The target is an EthD family reductase from Mycobacteriales: MARALLLVESKPASPDLAEEYHRWHEQTHLPEMLDVEGFASARRWKAVDGDSFLTLYEIDTDVETARANLKAALASGRMSRPSAVHTEPPPAMRYFTPAS

The starting nanobody, numbered sequentially along its chain, is: EVQLVESGGGLVQAGGSLRLSCAASGFTFSSKDMDWYRQAPGKQRVVVASIDTNGNPSYSNSVKGRFTISRDNAKNTVYLQMNSLKPEDTAVYYCAASTLYWFVINIDYWGQGTQVTVSS

The predicted pose of the binder on its target:
């Protein structure tokens, strides 16, 4: 059972860029995220209403450790820059732990 | 004019401790993540610790448990307490102010660096 979740809600920068947005997630971003220690699985979901998508990451460490590993991976320059993602407002990122 | 000025570096025996300070001016300190990077000879500059605007720290695996980052927003200063120092911690240590914008880190400002040398 996952010890935590990270939910990232985003949308394509525009309808014209939707294909690139999905390709970046599937071919580049998700593999890179799963190489970060603590991120065990990823699944993408489409909003029923609206134009957003949710990536749900299962985390098998505590949140502090997962955040630190992700920050380190970003700072090292080993993660690709986002492509074709709407940034104003930026994607919503939220961590969750079991409620009980 | 933005300035980040590191101090507290020096020569120390393995197993010893040092406390680095970084005094900031010229920007709204409380609105930035603050980071410590280090660069060993012949190596790339890498992050060792960060502290966000809410005071939540993060550490690289190589320093977790030995180093502690903290910030004092009233003094516009970020600190790095380095304990149990090892020769492999020898590097120039840089203070940085950054913005984490989703999955993108922008380094807004760099300090000049302070040398830490750990002898065996």

All structures and changes in binding here are computed predictions, unconfirmed by measurement.

Problem: The first step changes binder asparagine 56 to tyrosine, serine 58 to lysine and tryptophan 102 to phenylalanine. Asn56 grazes target Arg67, Ser58 grazes Ala68 and Lys71, and Trp102 rests against target Trp24, Pro82, Val85, Pro91 and Met93. Would the binder become poorer?

Solution: Yes, it is predicted to be poorer. No reliable pose emerges, and no single edit can be blamed. The starting design remains the template, the best so far.

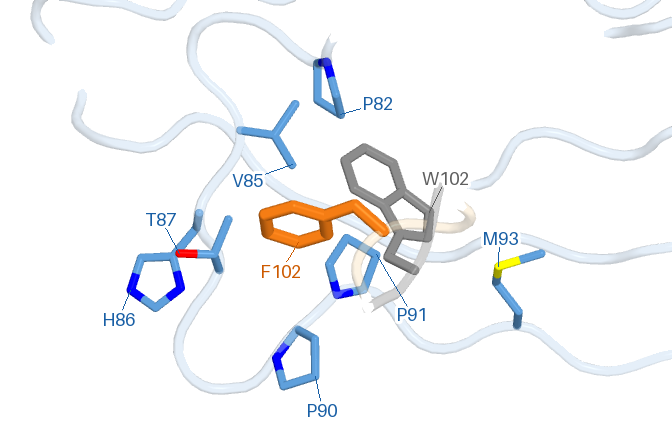
Tryptophan 102 (gray) to phenylalanine (orange), overlaid on the earlier pose near target Pro82, Val85 and Pro91 (blue). In every panel, a dashed line is a polar contact in that particular model; the discussion ignores those that don't recur across predictions.

Problem: Binder Ile105, in CDR3, lies against Lys71, Leu74 and Ala75 of a target helix. Is binding worse after changing isoleucine 105 to leucine?

Solution: No, predicted binding improves, and this becomes the template. Leucine keeps those partners, while binder Tyr37 reaches target Ala75 and binder Ser98 hydrogen-bonds to Lys71. Moving the side chain's branch may seat the helix better.

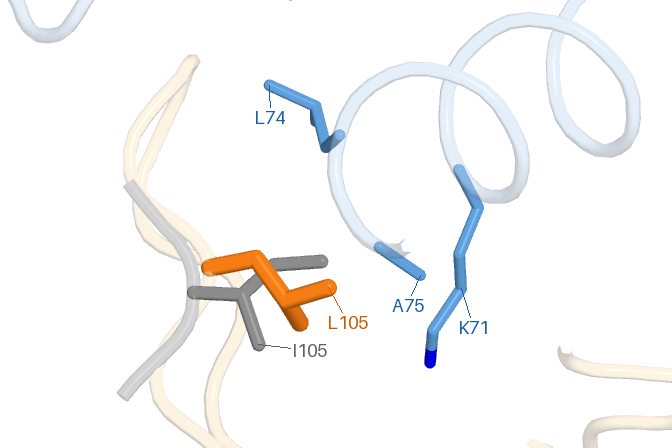
Isoleucine 105 to leucine, beside target Lys71, Leu74 and Ala75.

Problem: Binder Trp102, in CDR3, now covers target Pro82, Val85 and Pro91. Is changing tryptophan 102 to isoleucine worthwhile for tighter binding?

Solution: No, it is expected to bind worse. Isoleucine keeps both prolines and trades Val85 for target Thr87, but may fit this surface less well.

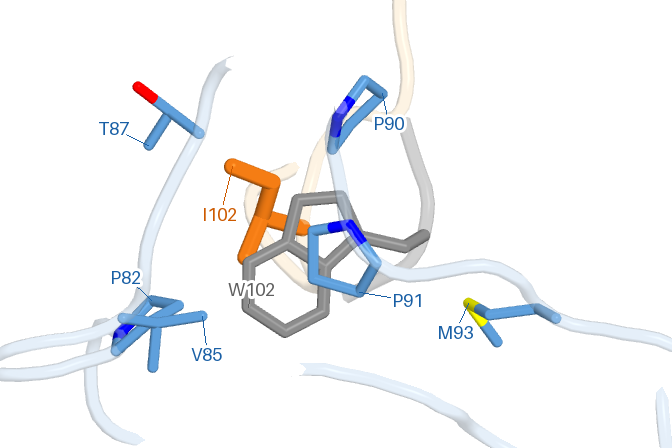
Tryptophan 102 to isoleucine, beside target Pro82, Thr87 and Pro91.

Problem: Binder Ser50, in CDR2, sits against target Lys71. Does changing serine 50 to arginine at least match the template?

Solution: No, the prediction falls far short, with no dependable pose. A long, positive side chain probably crowds and repels the lysine.

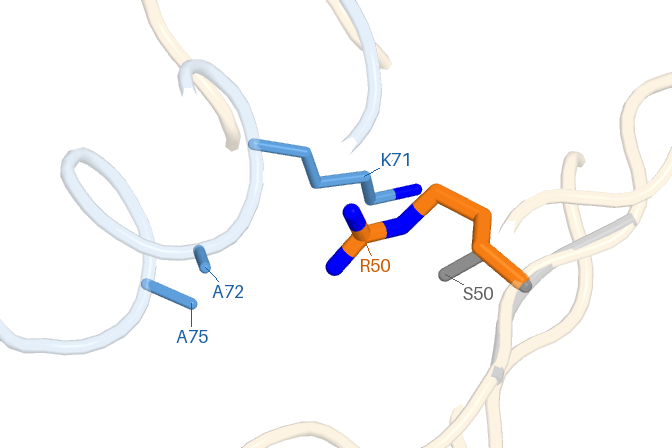
Serine 50 to arginine, overlaid on the earlier pose near target Lys71.

Problem: Binder Phe103, in CDR3, nestles among target Val8, His29, Met33, Leu70 and Met93. Would changing phenylalanine 103 to asparagine give a firmer hold?

Solution: No, the modelled hold is less firm. Asparagine only brushes this largely hydrophobic pocket, and is probably too small and polar for it.

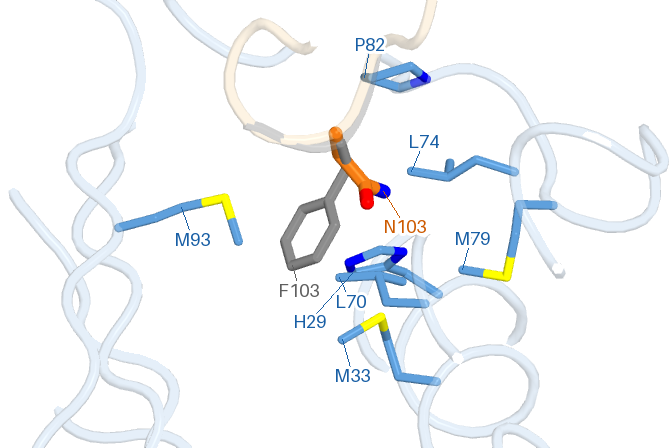
Phenylalanine 103 to asparagine, among target His29, Met33 and Met93.

Problem: This step changes binder tyrosine 59 to phenylalanine, tryptophan 102 to proline and phenylalanine 103 to asparagine. Tyr59 skims target Ala68, Trp102 covers the prolines and Phe103 fills the pocket. Is binding raised, lowered or preserved?

Solution: Predicted binding is greatly lowered, and the pose is uncertain. Asn103, unfavorable alone, likely contributes, and proline may distort the loop.

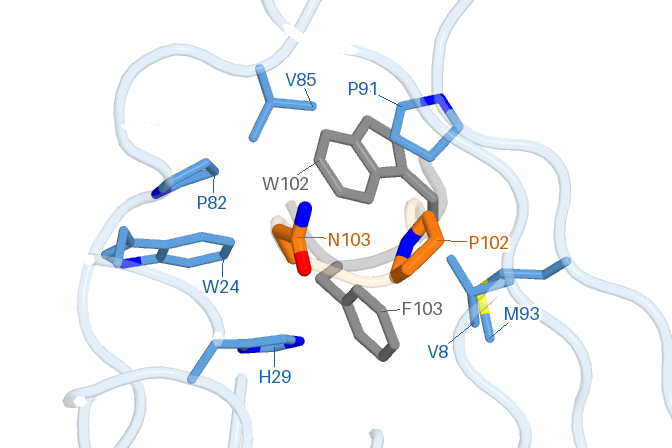
Phenylalanine 103 to asparagine and tryptophan 102 to proline, near target His29, Pro82 and Met93.

Problem: Binder Asp33, in CDR1, forms a salt bridge with target Lys71. Suppose we change aspartate 33 to tryptophan, plus tryptophan 102 to phenylalanine by the prolines and phenylalanine 103 to leucine in the pocket. Would the binder become poorer?

Solution: Yes, far poorer by prediction, with no settled pose. Losing the salt bridge may matter, though this step cannot separate the edits.

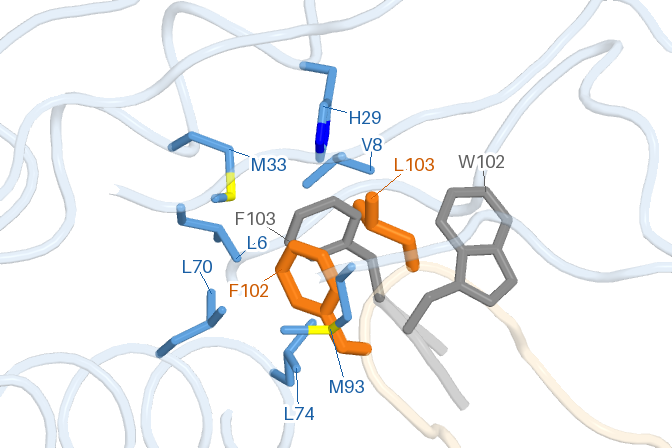
Phenylalanine 103 to leucine and tryptophan 102 to phenylalanine, near target Val8, Met33 and Leu70.

Problem: Binder Leu105 touches target Lys71, Leu74 and Ala75. Is binding worse after changing leucine 105 to tyrosine?

Solution: Yes, computed binding is worse. Tyrosine keeps those partners, but binder Ser50 loses contact with Lys71. The hydroxyl-bearing ring may sit awkwardly on the helix.

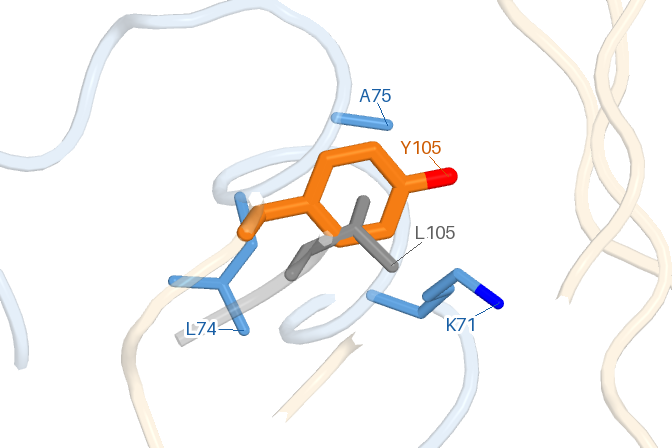
Leucine 105 to tyrosine, beside target Lys71, Leu74 and Ala75.

Problem: At that same helix contact, is changing binder leucine 105 to phenylalanine worthwhile for tighter binding?

Solution: Probably not; predicted binding is about the same, so leucine stays. Phenylalanine meets the same three residues, suggesting that tyrosine's difficulty is its hydroxyl more than its ring.

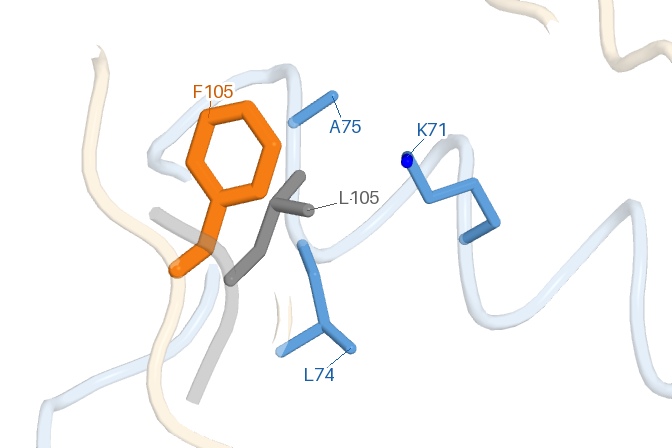
Leucine 105 to phenylalanine, beside target Lys71, Leu74 and Ala75.

Problem: Binder Asp35, in CDR1, also forms a salt bridge with target Lys71. Does changing aspartate 35 to tryptophan at least match the template?

Solution: No, it is predicted to fall far short and cannot be placed reliably. The likely cause is a bulky, neutral ring replacing the lysine's charge partner.

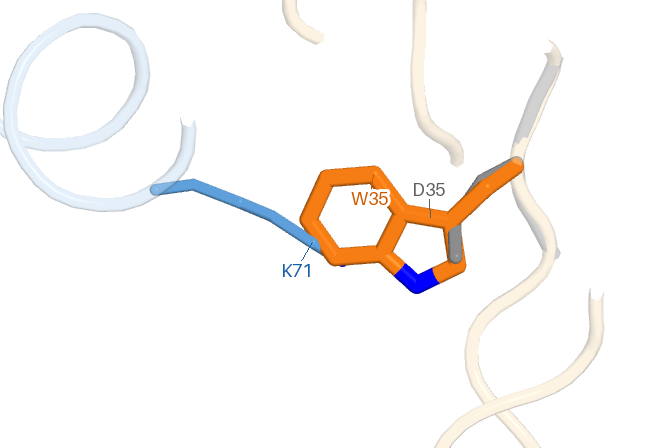
Aspartate 35 to tryptophan, overlaid on the earlier pose near target Lys71.

Problem: Binder Asp35 pairs with target Lys71, while binder Tyr101 meets target Pro90 and Trp102 covers the nearby prolines. Would changing aspartate 35 to phenylalanine, tyrosine 101 to tryptophan and tryptophan 102 to tyrosine give a firmer hold?

Solution: No, the computed hold is far weaker, with no trustworthy pose. Losing Asp35 is again a plausible cause, though the other edits may contribute.

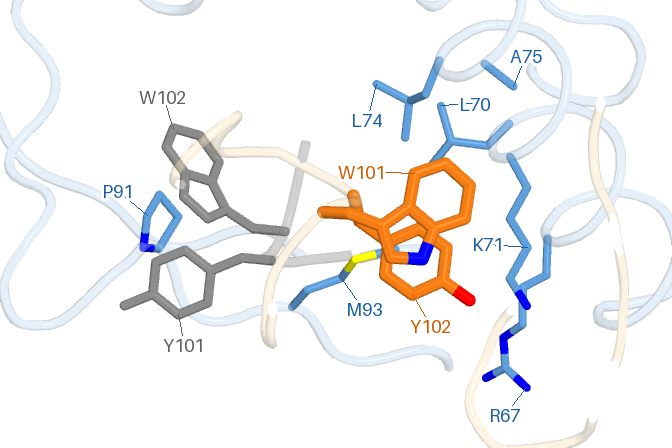
Tryptophan 102 to tyrosine and tyrosine 101 to tryptophan, near target Leu74, Pro91 and Met93.

Problem: This step changes binder proline 57 to histidine, tryptophan 102 to glycine and phenylalanine 103 to leucine. Pro57, in CDR2, hardly reaches target Glu64, while the two aromatics occupy the proline patch and pocket. Is binding raised, lowered or preserved?

Solution: Predicted binding is raised, and all three edits enter the template. His57 hydrogen-bonds to Glu64, Leu103 meets target His29 and Met93, and Gly102 makes only glancing contacts. Binder Asp33 loses its salt bridge. The new bond or a more flexible loop may compensate, but no edit can be credited alone.

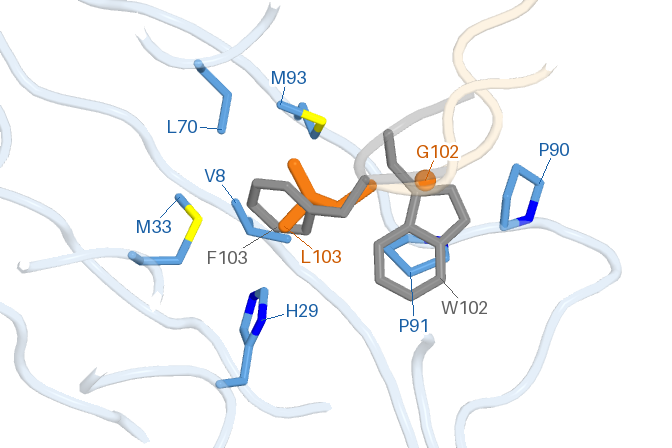
Phenylalanine 103 to leucine and tryptophan 102 to glycine, near target His29, Pro91 and Met93.

Problem: Binder Ser58, in CDR2, now rests on target Arg67 and Ala68. Suppose we change serine 58 to tyrosine. Would the binder become poorer?

Solution: Yes, it is predicted to be far poorer. Tyrosine keeps both contacts and adds a hydrogen bond to Arg67, so the contacts do not explain the loss.

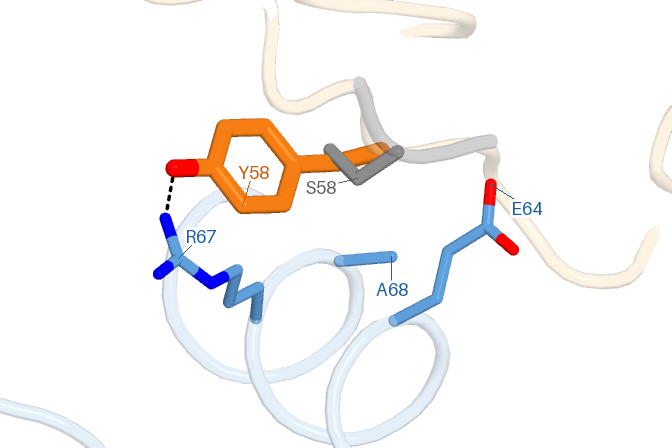
Serine 58 to tyrosine, beside target Glu64, Arg67 and Ala68.

Problem: Binder Gly102 just skims target Pro90, Pro91 and Met93. Is binding worse after changing glycine 102 to aspartate?

Solution: Yes, modelled binding is much worse. Aspartate presses against target Pro82 and Pro91, where an unpaired charge is probably costly.

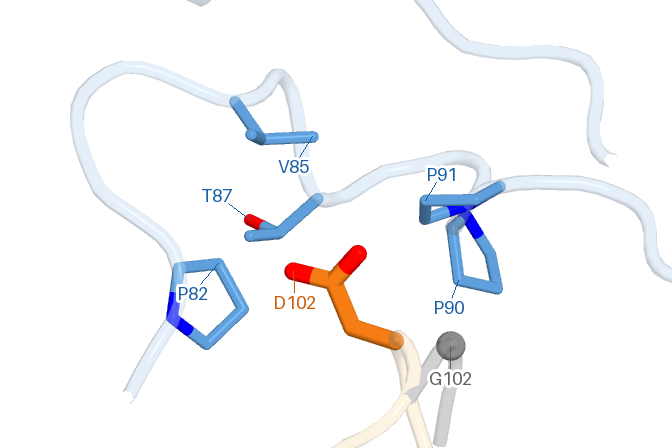
Glycine 102 to aspartate, beside target Pro82 and Pro91.

Problem: Binder Ser50 now only grazes target Lys71. Is changing serine 50 to histidine worthwhile for tighter binding?

Solution: No, expected binding is far worse, with no clear pose. Since arginine also fares badly, this position probably lacks room for large side chains.

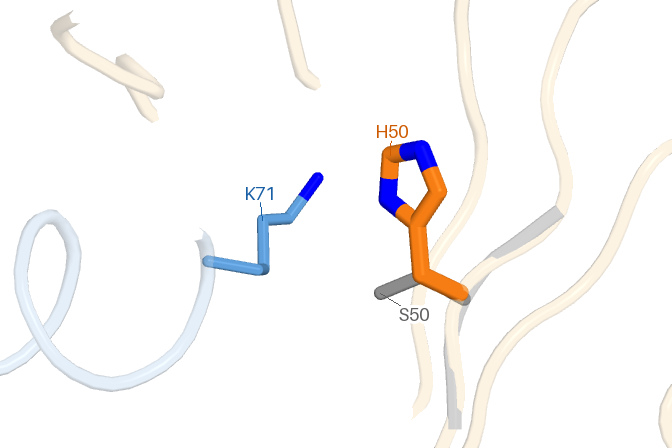
Serine 50 to histidine, overlaid on the earlier pose near target Lys71.

Problem: Binder Asp33 has only faint contact with target Lys71 in this template. Does changing aspartate 33 to glutamine give a binder at least as good?

Solution: No, the prediction falls far short, and the pose is unresolved. The negative charge may matter even without a close salt bridge.

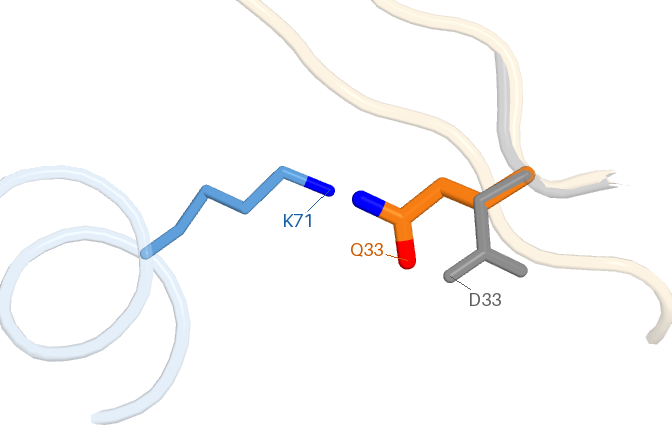
Aspartate 33 to glutamine, overlaid on the earlier pose near target Lys71.

Problem: Binder Tyr101, in CDR3, leans on target Pro90 and hydrogen-bonds to the backbone of target Thr87. Would changing tyrosine 101 to valine give a firmer hold?

Solution: Yes, the predicted hold is firmer, and valine joins the template. It keeps Pro90 but loses the hydrogen bond. Binder Asp33 and Ser50 re-engage target Lys71, and binder Leu100 reaches target Leu74, so the smaller residue may let the interface settle.

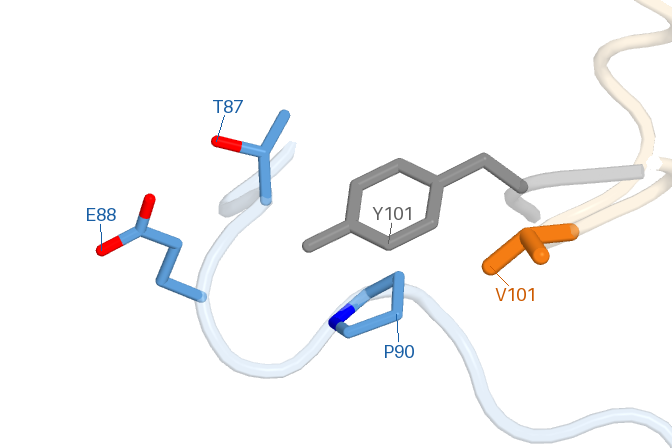
Tyrosine 101 to valine, beside target Thr87, Glu88 and Pro90.

Problem: Binder Ser58 now touches target Glu64 and Ala68. Does changing serine 58 to threonine raise, lower or preserve binding?

Solution: It roughly preserves predicted binding, and serine stays. Threonine meets target Arg67 and Ala68, and its extra methyl seems tolerable despite lost contacts with target Lys71 elsewhere.

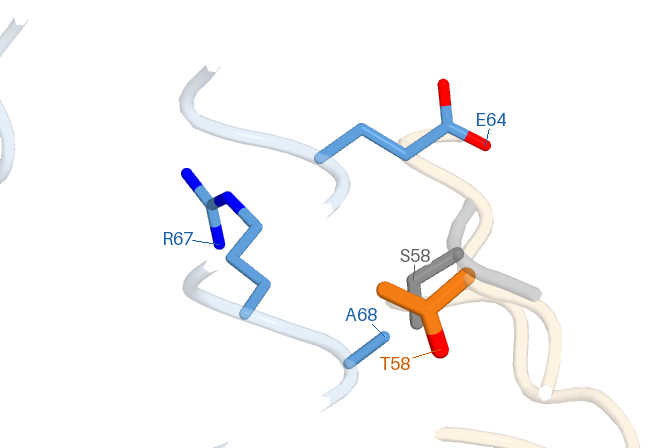
Serine 58 to threonine, beside target Glu64, Arg67 and Ala68.

Problem: Suppose we change binder aspartate 33 to glutamate, leucine 103 to phenylalanine and asparagine 106 to tyrosine. Asp33 pairs with target Lys71, Leu103 fills the pocket and Asn106 brushes target Arg81. Would the binder become poorer?

Solution: Yes, far poorer by prediction. Glu33 keeps the salt bridge, Tyr106 stays peripheral and Phe103 occupies the pocket without reaching target Leu70. Binder Ser50 and Leu100 also lose some packing, but these modest shifts do not clearly explain the drop.

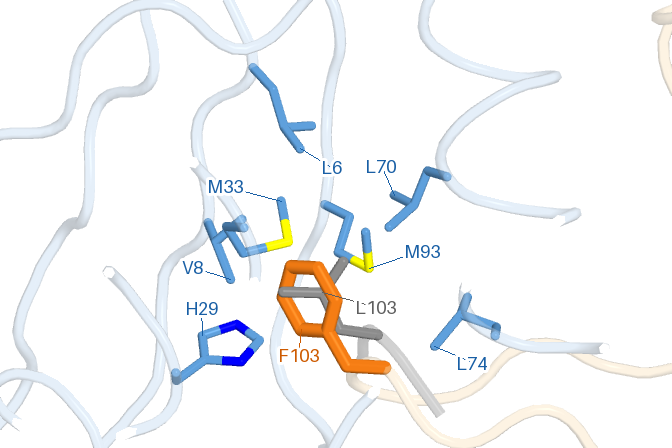
Leucine 103 to phenylalanine, among target Val8, His29, Met33 and Met93.

The best design carries proline 57 to histidine, tyrosine 101 to valine, tryptophan 102 to glycine, phenylalanine 103 to leucine and isoleucine 105 to leucine. Its interface is confidently modelled, and it is predicted to bind far better than the start: EVQLVESGGGLVQAGGSLRLSCAASGFTFSSKDMDWYRQAPGKQRVVVASIDTNGNHSYSNSVKGRFTISRDNAKNTVYLQMNSLKPEDTAVYYCAASTLVGLVLNIDYWGQGTQVTVSS

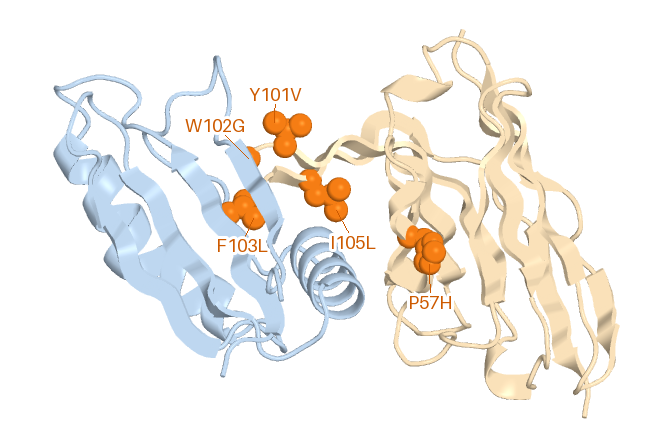
The final complex, with the target pale blue, the binder pale orange and side chains differing from the start as orange spheres.

Against this target, the predictions favor surrounding target Lys71 with binder aspartates at 33 and 35 and a small residue at 50. They favor a hydrophobic side chain at binder 103 for the pocket around target Met33 and Met93, and leucine or phenylalanine at 105 against the helix. Valine suits binder 101, and glycine works at 102 alongside His57 and Leu103. In CDR2, His57 offers target Glu64 a hydrogen bond, while serine or threonine suits 58.

The predictions argue against replacing either aspartate with a neutral residue, adding bulk at binder 50 or 58, and placing aspartate or isoleucine at 102, asparagine at 103 or tyrosine at 105.